User: The target is the ribonuclease VapC from an Actinomycetes bacterium: MRVYCDANILLKRVLNEPDSADIESRLEQLLLENAELLSSQITQVEVERTMRRVAGMRQPLQVESALGQVTLVDLKEPVFQNAADVPYRYLTALDAIHVATAFTVSADLVLTLDKQMRAACEELGMAVGP

The starting nanobody, numbered sequentially along its chain, is: QVQLVESGGGLVQPGGSLRLSCAASGSISGATVVGWYRQAPGEQRESVASMFRGGSALYADSVKGRFTISRDNAKNTVALQMNSLKPEDTAVYYCHANFRLRGRIVKYWGQGTQVTVSS

Folding the sequences together gives this model.
């Protein structure tokens, strides 16, 4: 089972927010079921920038923890071409990259809290959680 | 209800071409997405290509540039043109159509057609 996680989902592993415990438990259970956790190389940039902004300095160990056991898919030309072809006007270029990446790796489940990304992934036939 | 029937599969040499067709018993004009999945023996089913109602299409990395999805709403068909075929394209190919009904996505699948790429 291939599970695509956006940055906000993975950040719950290192940020103390109201939904962090539930999302961490979901990710741990998926790993126990031998799910392959996937995201994008752009997600590393998002996580690094968020941790730097929140902490006021670079947080390499927390970034490593957020991205632990996650395979980051390279940003190569086929992903960019798919991202350009995602037709939803309400998606930013960044969100289109996430949707395109999830489709490109044939994700079975997409984990995101973004309602617009959820709608796009659902129309493509990917299950969406949490 | 929509029934989907695939055709056009068969045996082809590496580098060859096939055109798959999917005939629908009901209208697919309301489908939000139509597309093709494939499954090789012992592997998980994987996306090959999907087309949105507006005509934009997405492709898996392994087929981009070689495969082209098309949709004919008047004929109620979806097609997959497969060029430059490789042995790793060997699989059962499934047509699908996804509808948003009362806020949920409902998927319809065909029975599949075998594509075998071999010398």
């Amino acid at each position: 089972m291939r599970v695509y996680c956006d940055a906000n989902i993975l950040l719950k592993r290192v940020l103390n927010e109201p939904d962090s415990a539930d999302i961490e438990s979901r990710l741990e259970q998926l790993l126990l079921e031998n799910a392959e956790l996937l995201s994008s190389q752009i997600t590393q940039v998002e996580v690094e920038r968020t941790m730097r902004r929140v902490a006021g300095m670079r947080q390499p160990l927390q970034v490593e923890s957020a991205l632990g056991q996650v395979t980051l898919v390279d940003l190569k030309e086929p992903v960019f071409q798919n991202a350009a072809d995602v037709p939803y006007r309400y998606l930013t270029a960044l969100d289109a990259i996430h949707v395109a990446t999830a489709f490109t790796v044939s994700a079975d489940l997409v984990l995101t809290l973004d309602k617009q990304m959820r709608a796009a992934c659902e129309e493509l036939g990917m299950a969406v959680g949490p | 209800q929509v029934q989907l029937v695939e055709s056009g599969g068969g045996l082809v040499q590496p580098g060859g071409s096939l055109r798959l067709s999917c005939a629908a018993s009901g209208s697919i004009s309301g489908a939000t997405v139509v597309g093709w999945y494939r499954q090789a023996p012992g592997e998980q089913r994987e996306s090959v290509a999907s087309m949105f109602r507006g005509g934009s299409a997405l492709y898996a990395d392994s087929v981009k540039g070689r495969f082209t999805i098309s949709r004919d709403n008047a004929k109620n068909t979806v097609a997959l043109q497969m060029n430059s075929l490789k042995p790793e394209d060997t699989a059962v190919y499934y047509c699908h159509a996804n509808f948003r009904l009362r806020g949920r996505i409902v998927k319809y699948w065909g029975q599949g057609t075998q594509v075998t790429v071999s010398s």

Model: All structures and outcomes here are computed predictions, not measurements.

User: The first variant is F52I/R100N. The nanobody's CDR2 residue Phe52 touches target Pro87, Tyr88 and Leu124, while Arg100 in CDR3 forms a salt bridge with target Glu122. What happens?

Model: It is far less likely to bind, by the model, and has no reliable placement. Losing the aromatic ring, the positive charge or both could be responsible.

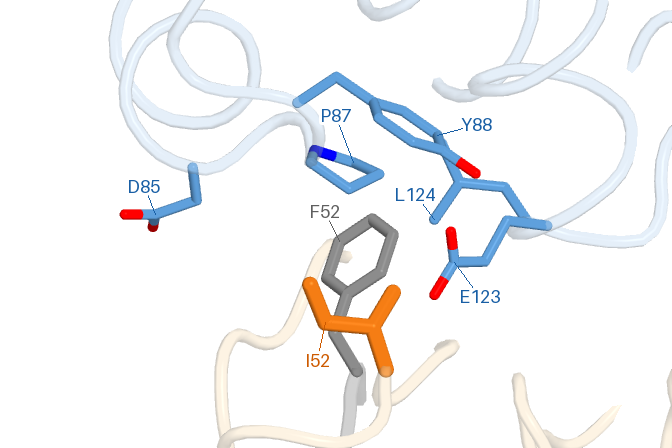
F52I beside target Pro87, Tyr88 and Leu124, with the old side chain gray, the new one orange and the target blue. Each close-up shows one of several predicted models, with close polar atoms joined by dashes; the discussion ignores those that don't recur across predictions.

User: What about S29A/G30D, at CDR1 positions with no lasting target contact?

Model: This is expected to be a stronger binder and becomes the current lead. Neither new residue engages the target, and Arg100 loses its bridge to target Glu122, so the contacts don't explain the gain.

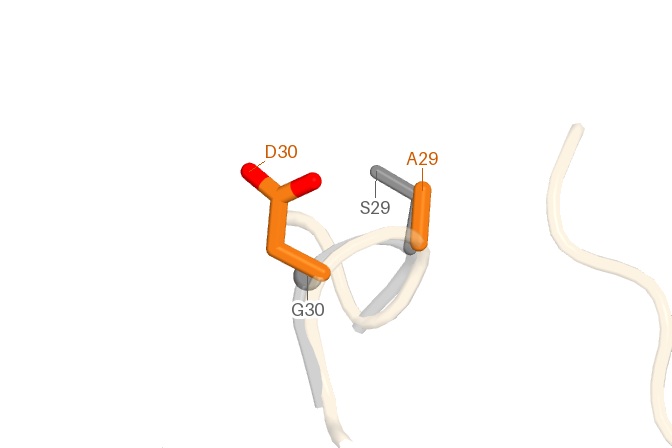
S29A/G30D, with no target residue near enough to draw.

User: In this lead, Phe52 meets target Pro87 and Leu124, and the CDR2 backbone at Tyr59 hydrogen-bonds to target Asn82. How does F52L/Y59G fare?

Model: It is predicted to destabilize the complex severely, leaving no dependable arrangement. Leucine may cover less of the hydrophobic patch, and glycine may loosen the backbone.

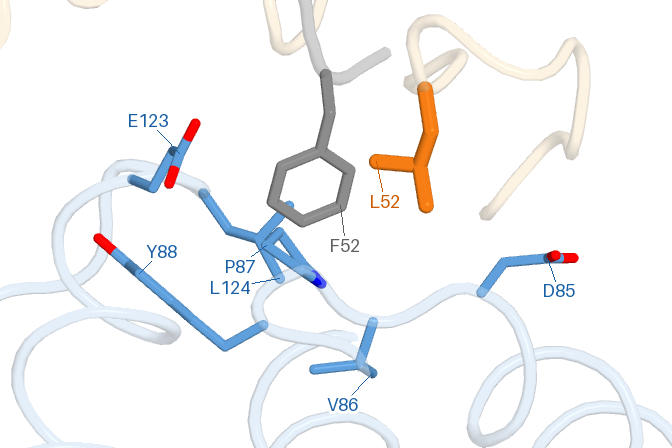
F52L near target Pro87, Tyr88 and Leu124.

User: And S56Y/Y59Q? Ser56 in CDR2 hydrogen-bonds to the backbone of target Asp85, and Tyr59 has its bond to target Asn82.

Model: The pair is predicted to be very harmful, and its contacts are uncertain. Tyrosine may be awkward in serine's place, or position 59 may miss its ring.

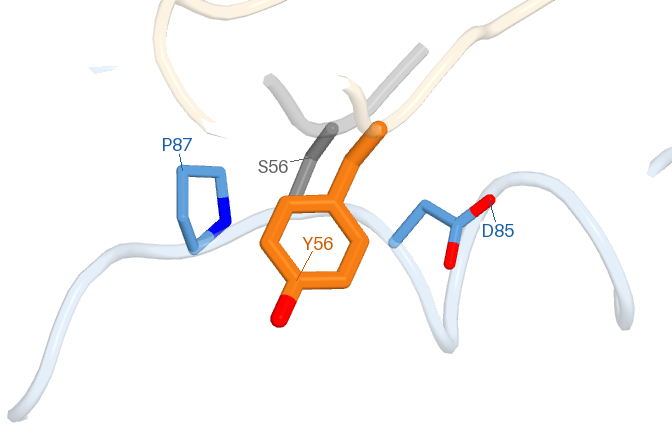
S56Y beside target Asp85 and Pro87.

User: Next is F52L/R100P. Phe52 rests against target Pro87 and Leu124, and Arg100 now pairs with target Glu123.

Model: A much weaker binder is expected, with no convincing docking. Besides the loss of Phe52's ring, proline removes a charge and could distort CDR3.

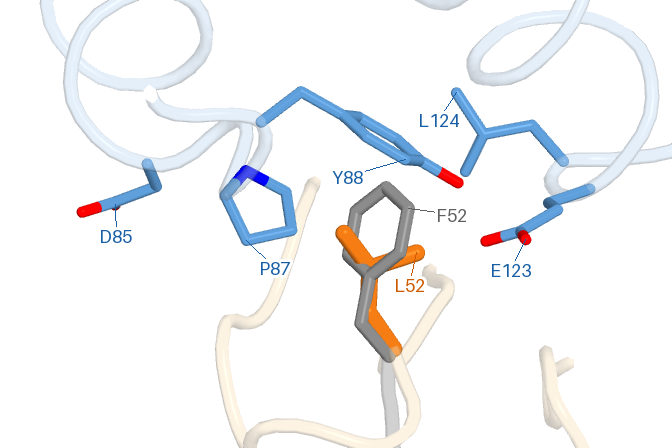
F52L, overlaid on the earlier design's pose, near target Pro87, Tyr88 and Leu124.

User: What if F52L/I105T changes that same phenylalanine along with CDR3's Ile105, which lies against target Glu122 and Glu123?

Model: Binding is much less likely, by the model, which finds no clear pose. Replacing Phe52 is a recurring suspect, though threonine also offers less nonpolar surface than isoleucine.

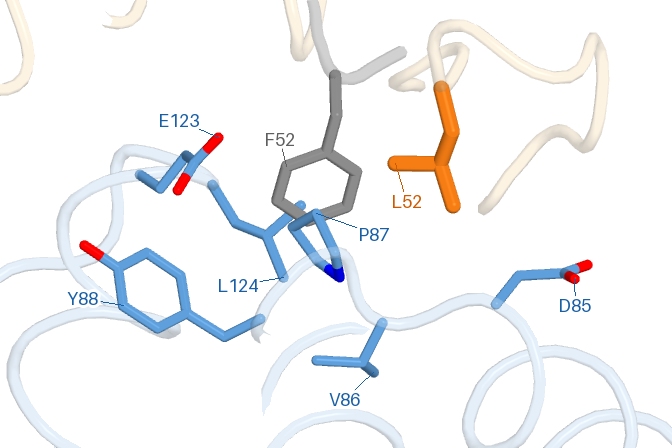
F52L among target Val86, Pro87 and Leu124.

User: Leu58 in CDR2 nestles among target Asn82, Asp85, Val86, Phe103 and Leu124, and neighboring Tyr59 bonds to Asn82. What does L58V/Y59T do?

Model: It is predicted to be strongly destabilizing, and the placement becomes unreliable. Valine may be too short for this pocket, although threonine could contribute.

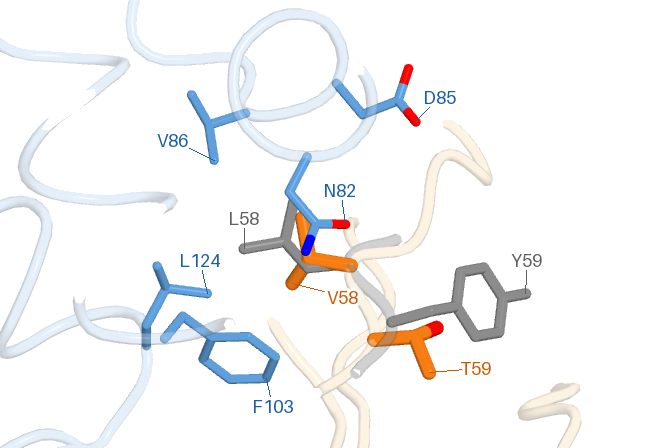
L58V/Y59T near target Asn82, Val86, Phe103 and Leu124.

User: L58F/K107T changes that pocket residue and CDR3's Lys107, which touches target Gly125 and hydrogen-bonds to its backbone. The result?

Model: This variant is expected to bind far more weakly and has no trustworthy pose. Phenylalanine might crowd the pocket, and threonine may not reach the target's Gly125.

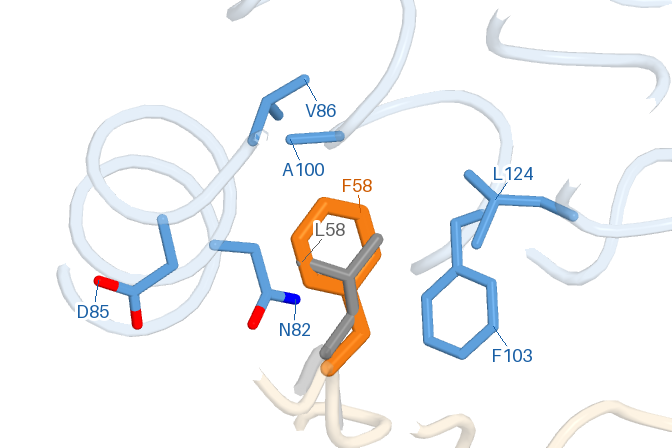
L58F among target Val86, Ala100, Phe103 and Leu124.

User: How about L58I/N98H? Leu58 fills the same pocket, and Asn98 in CDR3 hydrogen-bonds to the backbone of target Glu123.

Model: Together they are predicted to do great harm, with the docking unresolved. Isoleucine matches leucine's size but branches earlier, so shape may matter, though histidine's role cannot be separated.

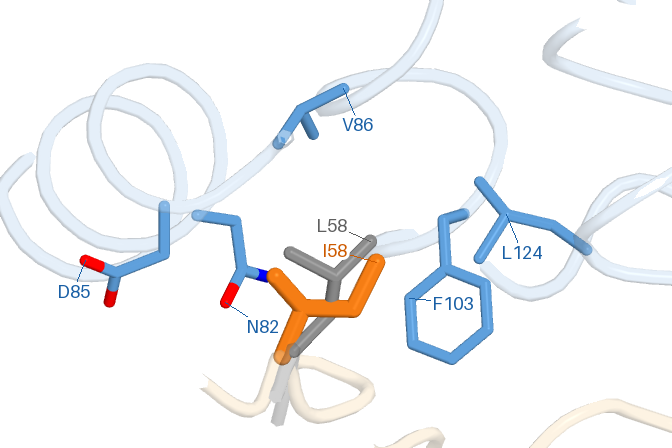
L58I among target Asn82, Val86, Phe103 and Leu124.

User: Consider V33S/R104Q. Val33 in CDR1 touches target Glu123 and Leu124, while Arg104 in CDR3 makes no persistent contact.

Model: A much stronger binder is expected, and this becomes the current lead, retaining S29A/G30D. Ser33 hydrogen-bonds to the backbone of target Glu123 and still touches Leu124. Nanobody Thr32 also bonds to that backbone, and Arg100 regains target Glu122. Gln104 stays out of contact. A hydroxyl plausibly suits the exposed backbone at this helix end, but neither edit is tested alone.

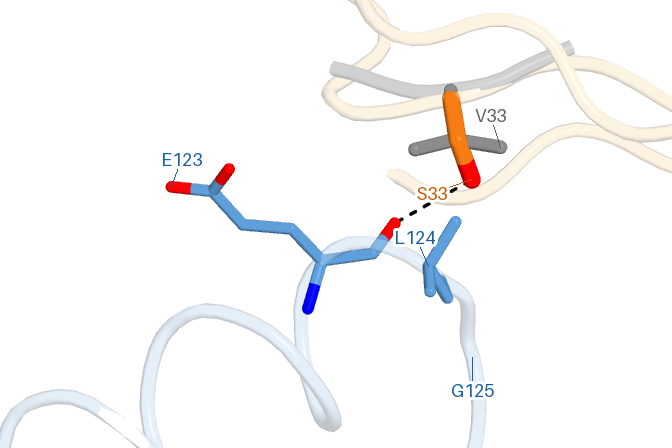
V33S beside target Glu123, Leu124 and Gly125.

User: Phe52 now touches target Pro87, Glu123 and Leu124, and Ile105 touches target Glu122. What comes of F52L/I105M?

Model: The model makes it far less likely to bind. Met105 keeps its contact, but Leu52 reaches only target Pro87 and Leu124, and Ser33 loses Leu124. The broad ring probably supports this patch better than leucine can.

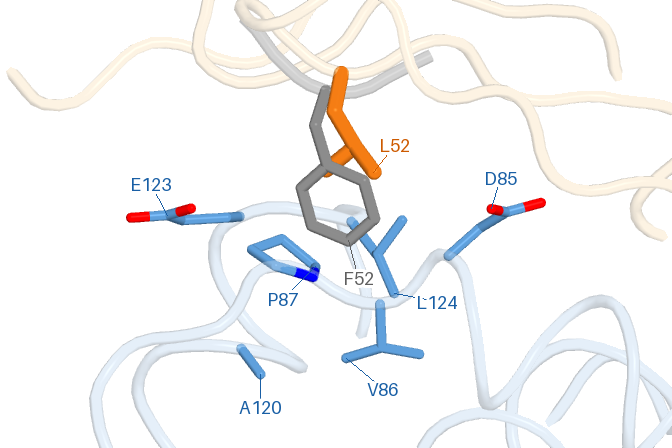
F52L near target Pro87, Glu123 and Leu124.

User: And S33T/N98V? Ser33 bonds to target Glu123 and touches Leu124, while Asn98 only grazes target residues 123 to 125.

Model: This is predicted to be harmless, with no clear gain, so the lead stands. Thr33 preserves both contacts, consistent with a hydroxyl being useful here. Val98 settles against target Glu123 and Gly125.

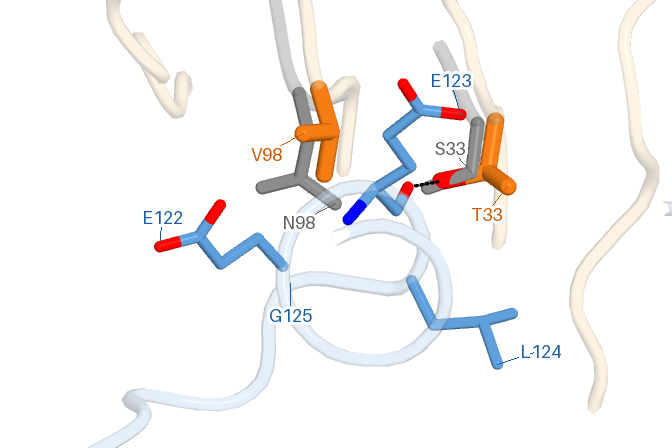
S33T/N98V beside target Glu123, Leu124 and Gly125.

User: What about L58V/Y59R, with Leu58 in its pocket and Tyr59 bonded to target Asn82?

Model: It is expected to be a weaker binder. Arg59 keeps the backbone bond, but Val58 touches only target Asn82 and Phe103, losing Asp85, Val86 and Leu124. Nanobody Lys64 also leaves target Gln81. An underfilled pocket is a likely cause, though arginine may share the blame.

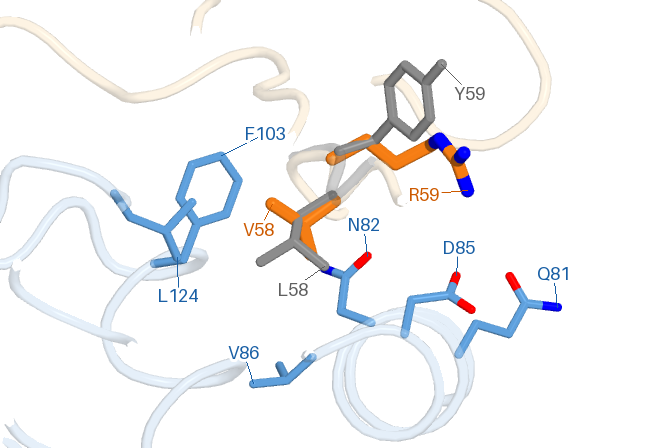
L58V/Y59R near target Asn82, Asp85, Val86, Phe103 and Leu124.

User: A57V/Y59W changes Tyr59, with that same bond, and CDR2's Ala57, which just brushes target Asn82 and Asp85. Does it matter?

Model: Predicted stability is essentially unchanged, and the lead stays. Val57 remains peripheral, Trp59 keeps the bond, and Lys64 gains a hydrogen bond to target Gln81. Because position 59 bonds through its backbone, another aromatic side chain can presumably serve.

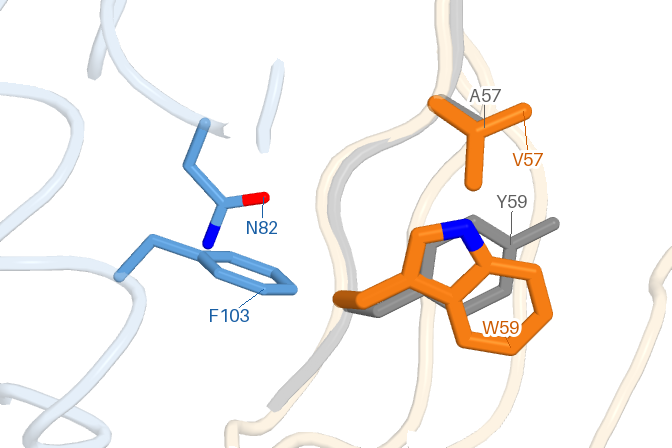
A57V/Y59W near target Asn82 and Phe103.

User: Then Y59F/N98H? Tyr59 holds target Asn82, and Asn98 skims target residues 123 to 125.

Model: It is about as likely to bind as the lead, by the model, and is not kept. Phe59 retains the bond, while His98 touches target Gly125 and bonds to its backbone. This tolerance points toward isoleucine as the trouble in L58I/N98H, although the lead differed then.

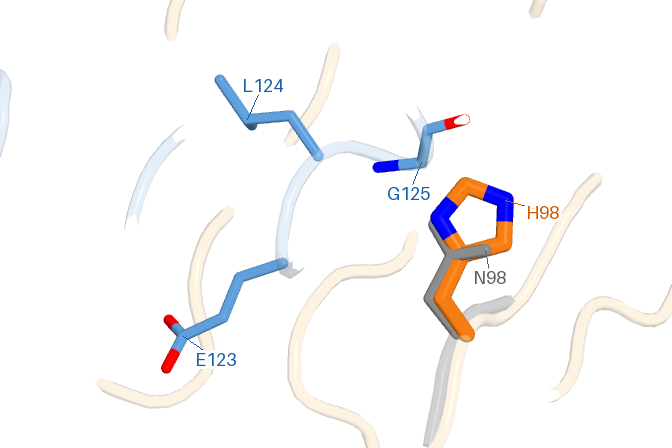
N98H beside target Glu123, Leu124 and Gly125.

User: How does A57S/Y59F compare, given Ala57's faint contact with target Asn82 and Asp85, and Tyr59's bond to Asn82?

Model: Both together are predicted to be harmless, leaving the lead in place. Ser57 stays marginal and Phe59 maintains the bond, so tyrosine's hydroxyl appears dispensable.

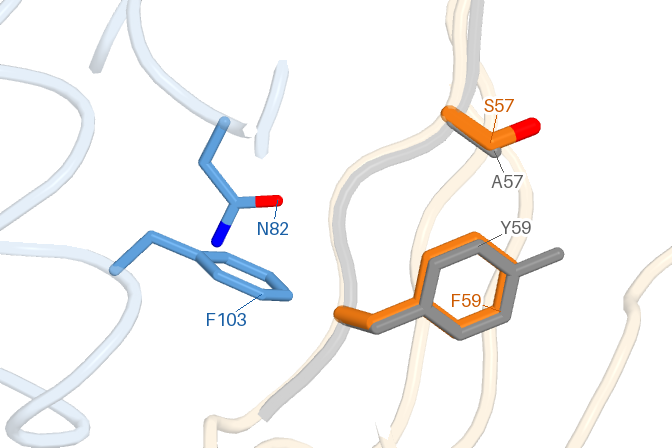
A57S/Y59F near target Asn82 and Phe103.

User: What of S50M/S56K in CDR2? Ser50 touches target Phe103, and Ser56 bonds to the backbone of target Asp85.

Model: Expected binding is about the same, so neither edit is carried forward. Met50 still meets target Phe103, and Lys56 lies against Asp85 without the hydrogen bond. New bonds from nanobody Ser47 to target Phe103 and Ser106, and from Asn98 to target Leu124, may compensate.

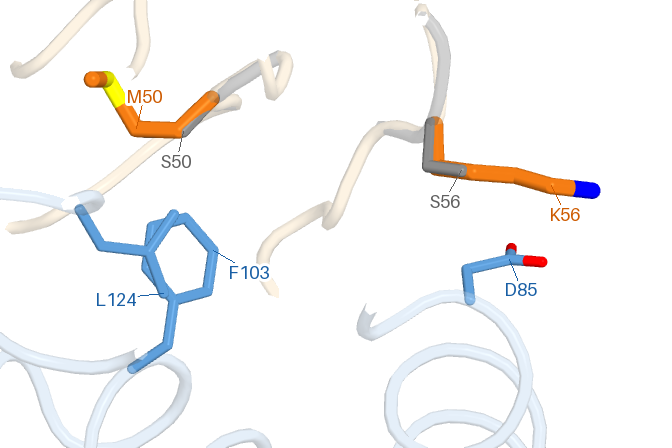
S50M/S56K near target Asp85, Phe103 and Leu124.

User: Which design is best overall?

Model: The one carrying S29A/G30D/V33S/R104Q, which has a confidently modelled interface and is expected to be a far stronger binder than the start: QVQLVESGGGLVQPGGSLRLSCAASGSIADATSVGWYRQAPGEQRESVASMFRGGSALYADSVKGRFTISRDNAKNTVALQMNSLKPEDTAVYYCHANFRLRGQIVKYWGQGTQVTVSS

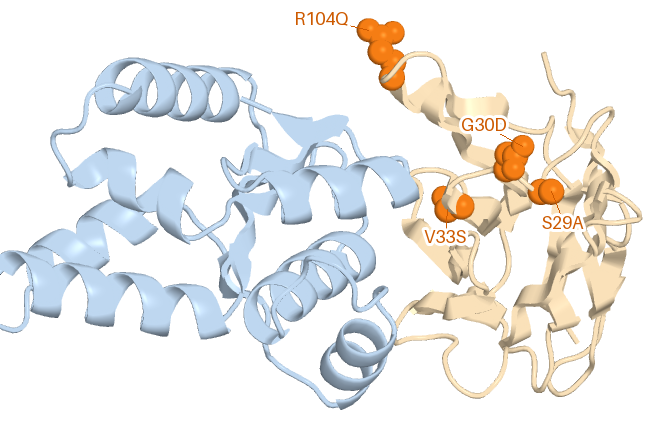
The final complex, target pale blue and nanobody pale orange, with side chains that differ from the start as orange spheres.

User: What does this target want from a binder?

Model: The predictions favor a hydrophobic center built from CDR2: Phe52 against target Pro87, Glu123 and Leu124, and Leu58 in the pocket around target Val86, Phe103 and Leu124. Every variant replacing either fares worse, though always with a second edit, so even conservative swaps look risky.

Beside that center, they favor serine or threonine at nanobody position 33, bonding to the backbone of target Glu123. Position 59 bonds to target Asn82 through its backbone and accepts tyrosine, phenylalanine or tryptophan, while nonaromatic residues there appear only in weaker predicted binders.

At the rim, the favored design keeps Arg100 paired with target Glu122 and Lys107 bonded to target Gly125, although their individual worth is untested. Nanobody positions 50, 56, 57 and 98 tolerate some change, but extra contacts at 98 bring no predicted benefit. Above all, the predictions favor avoiding any loss of Phe52's ring or change to Leu58's shape.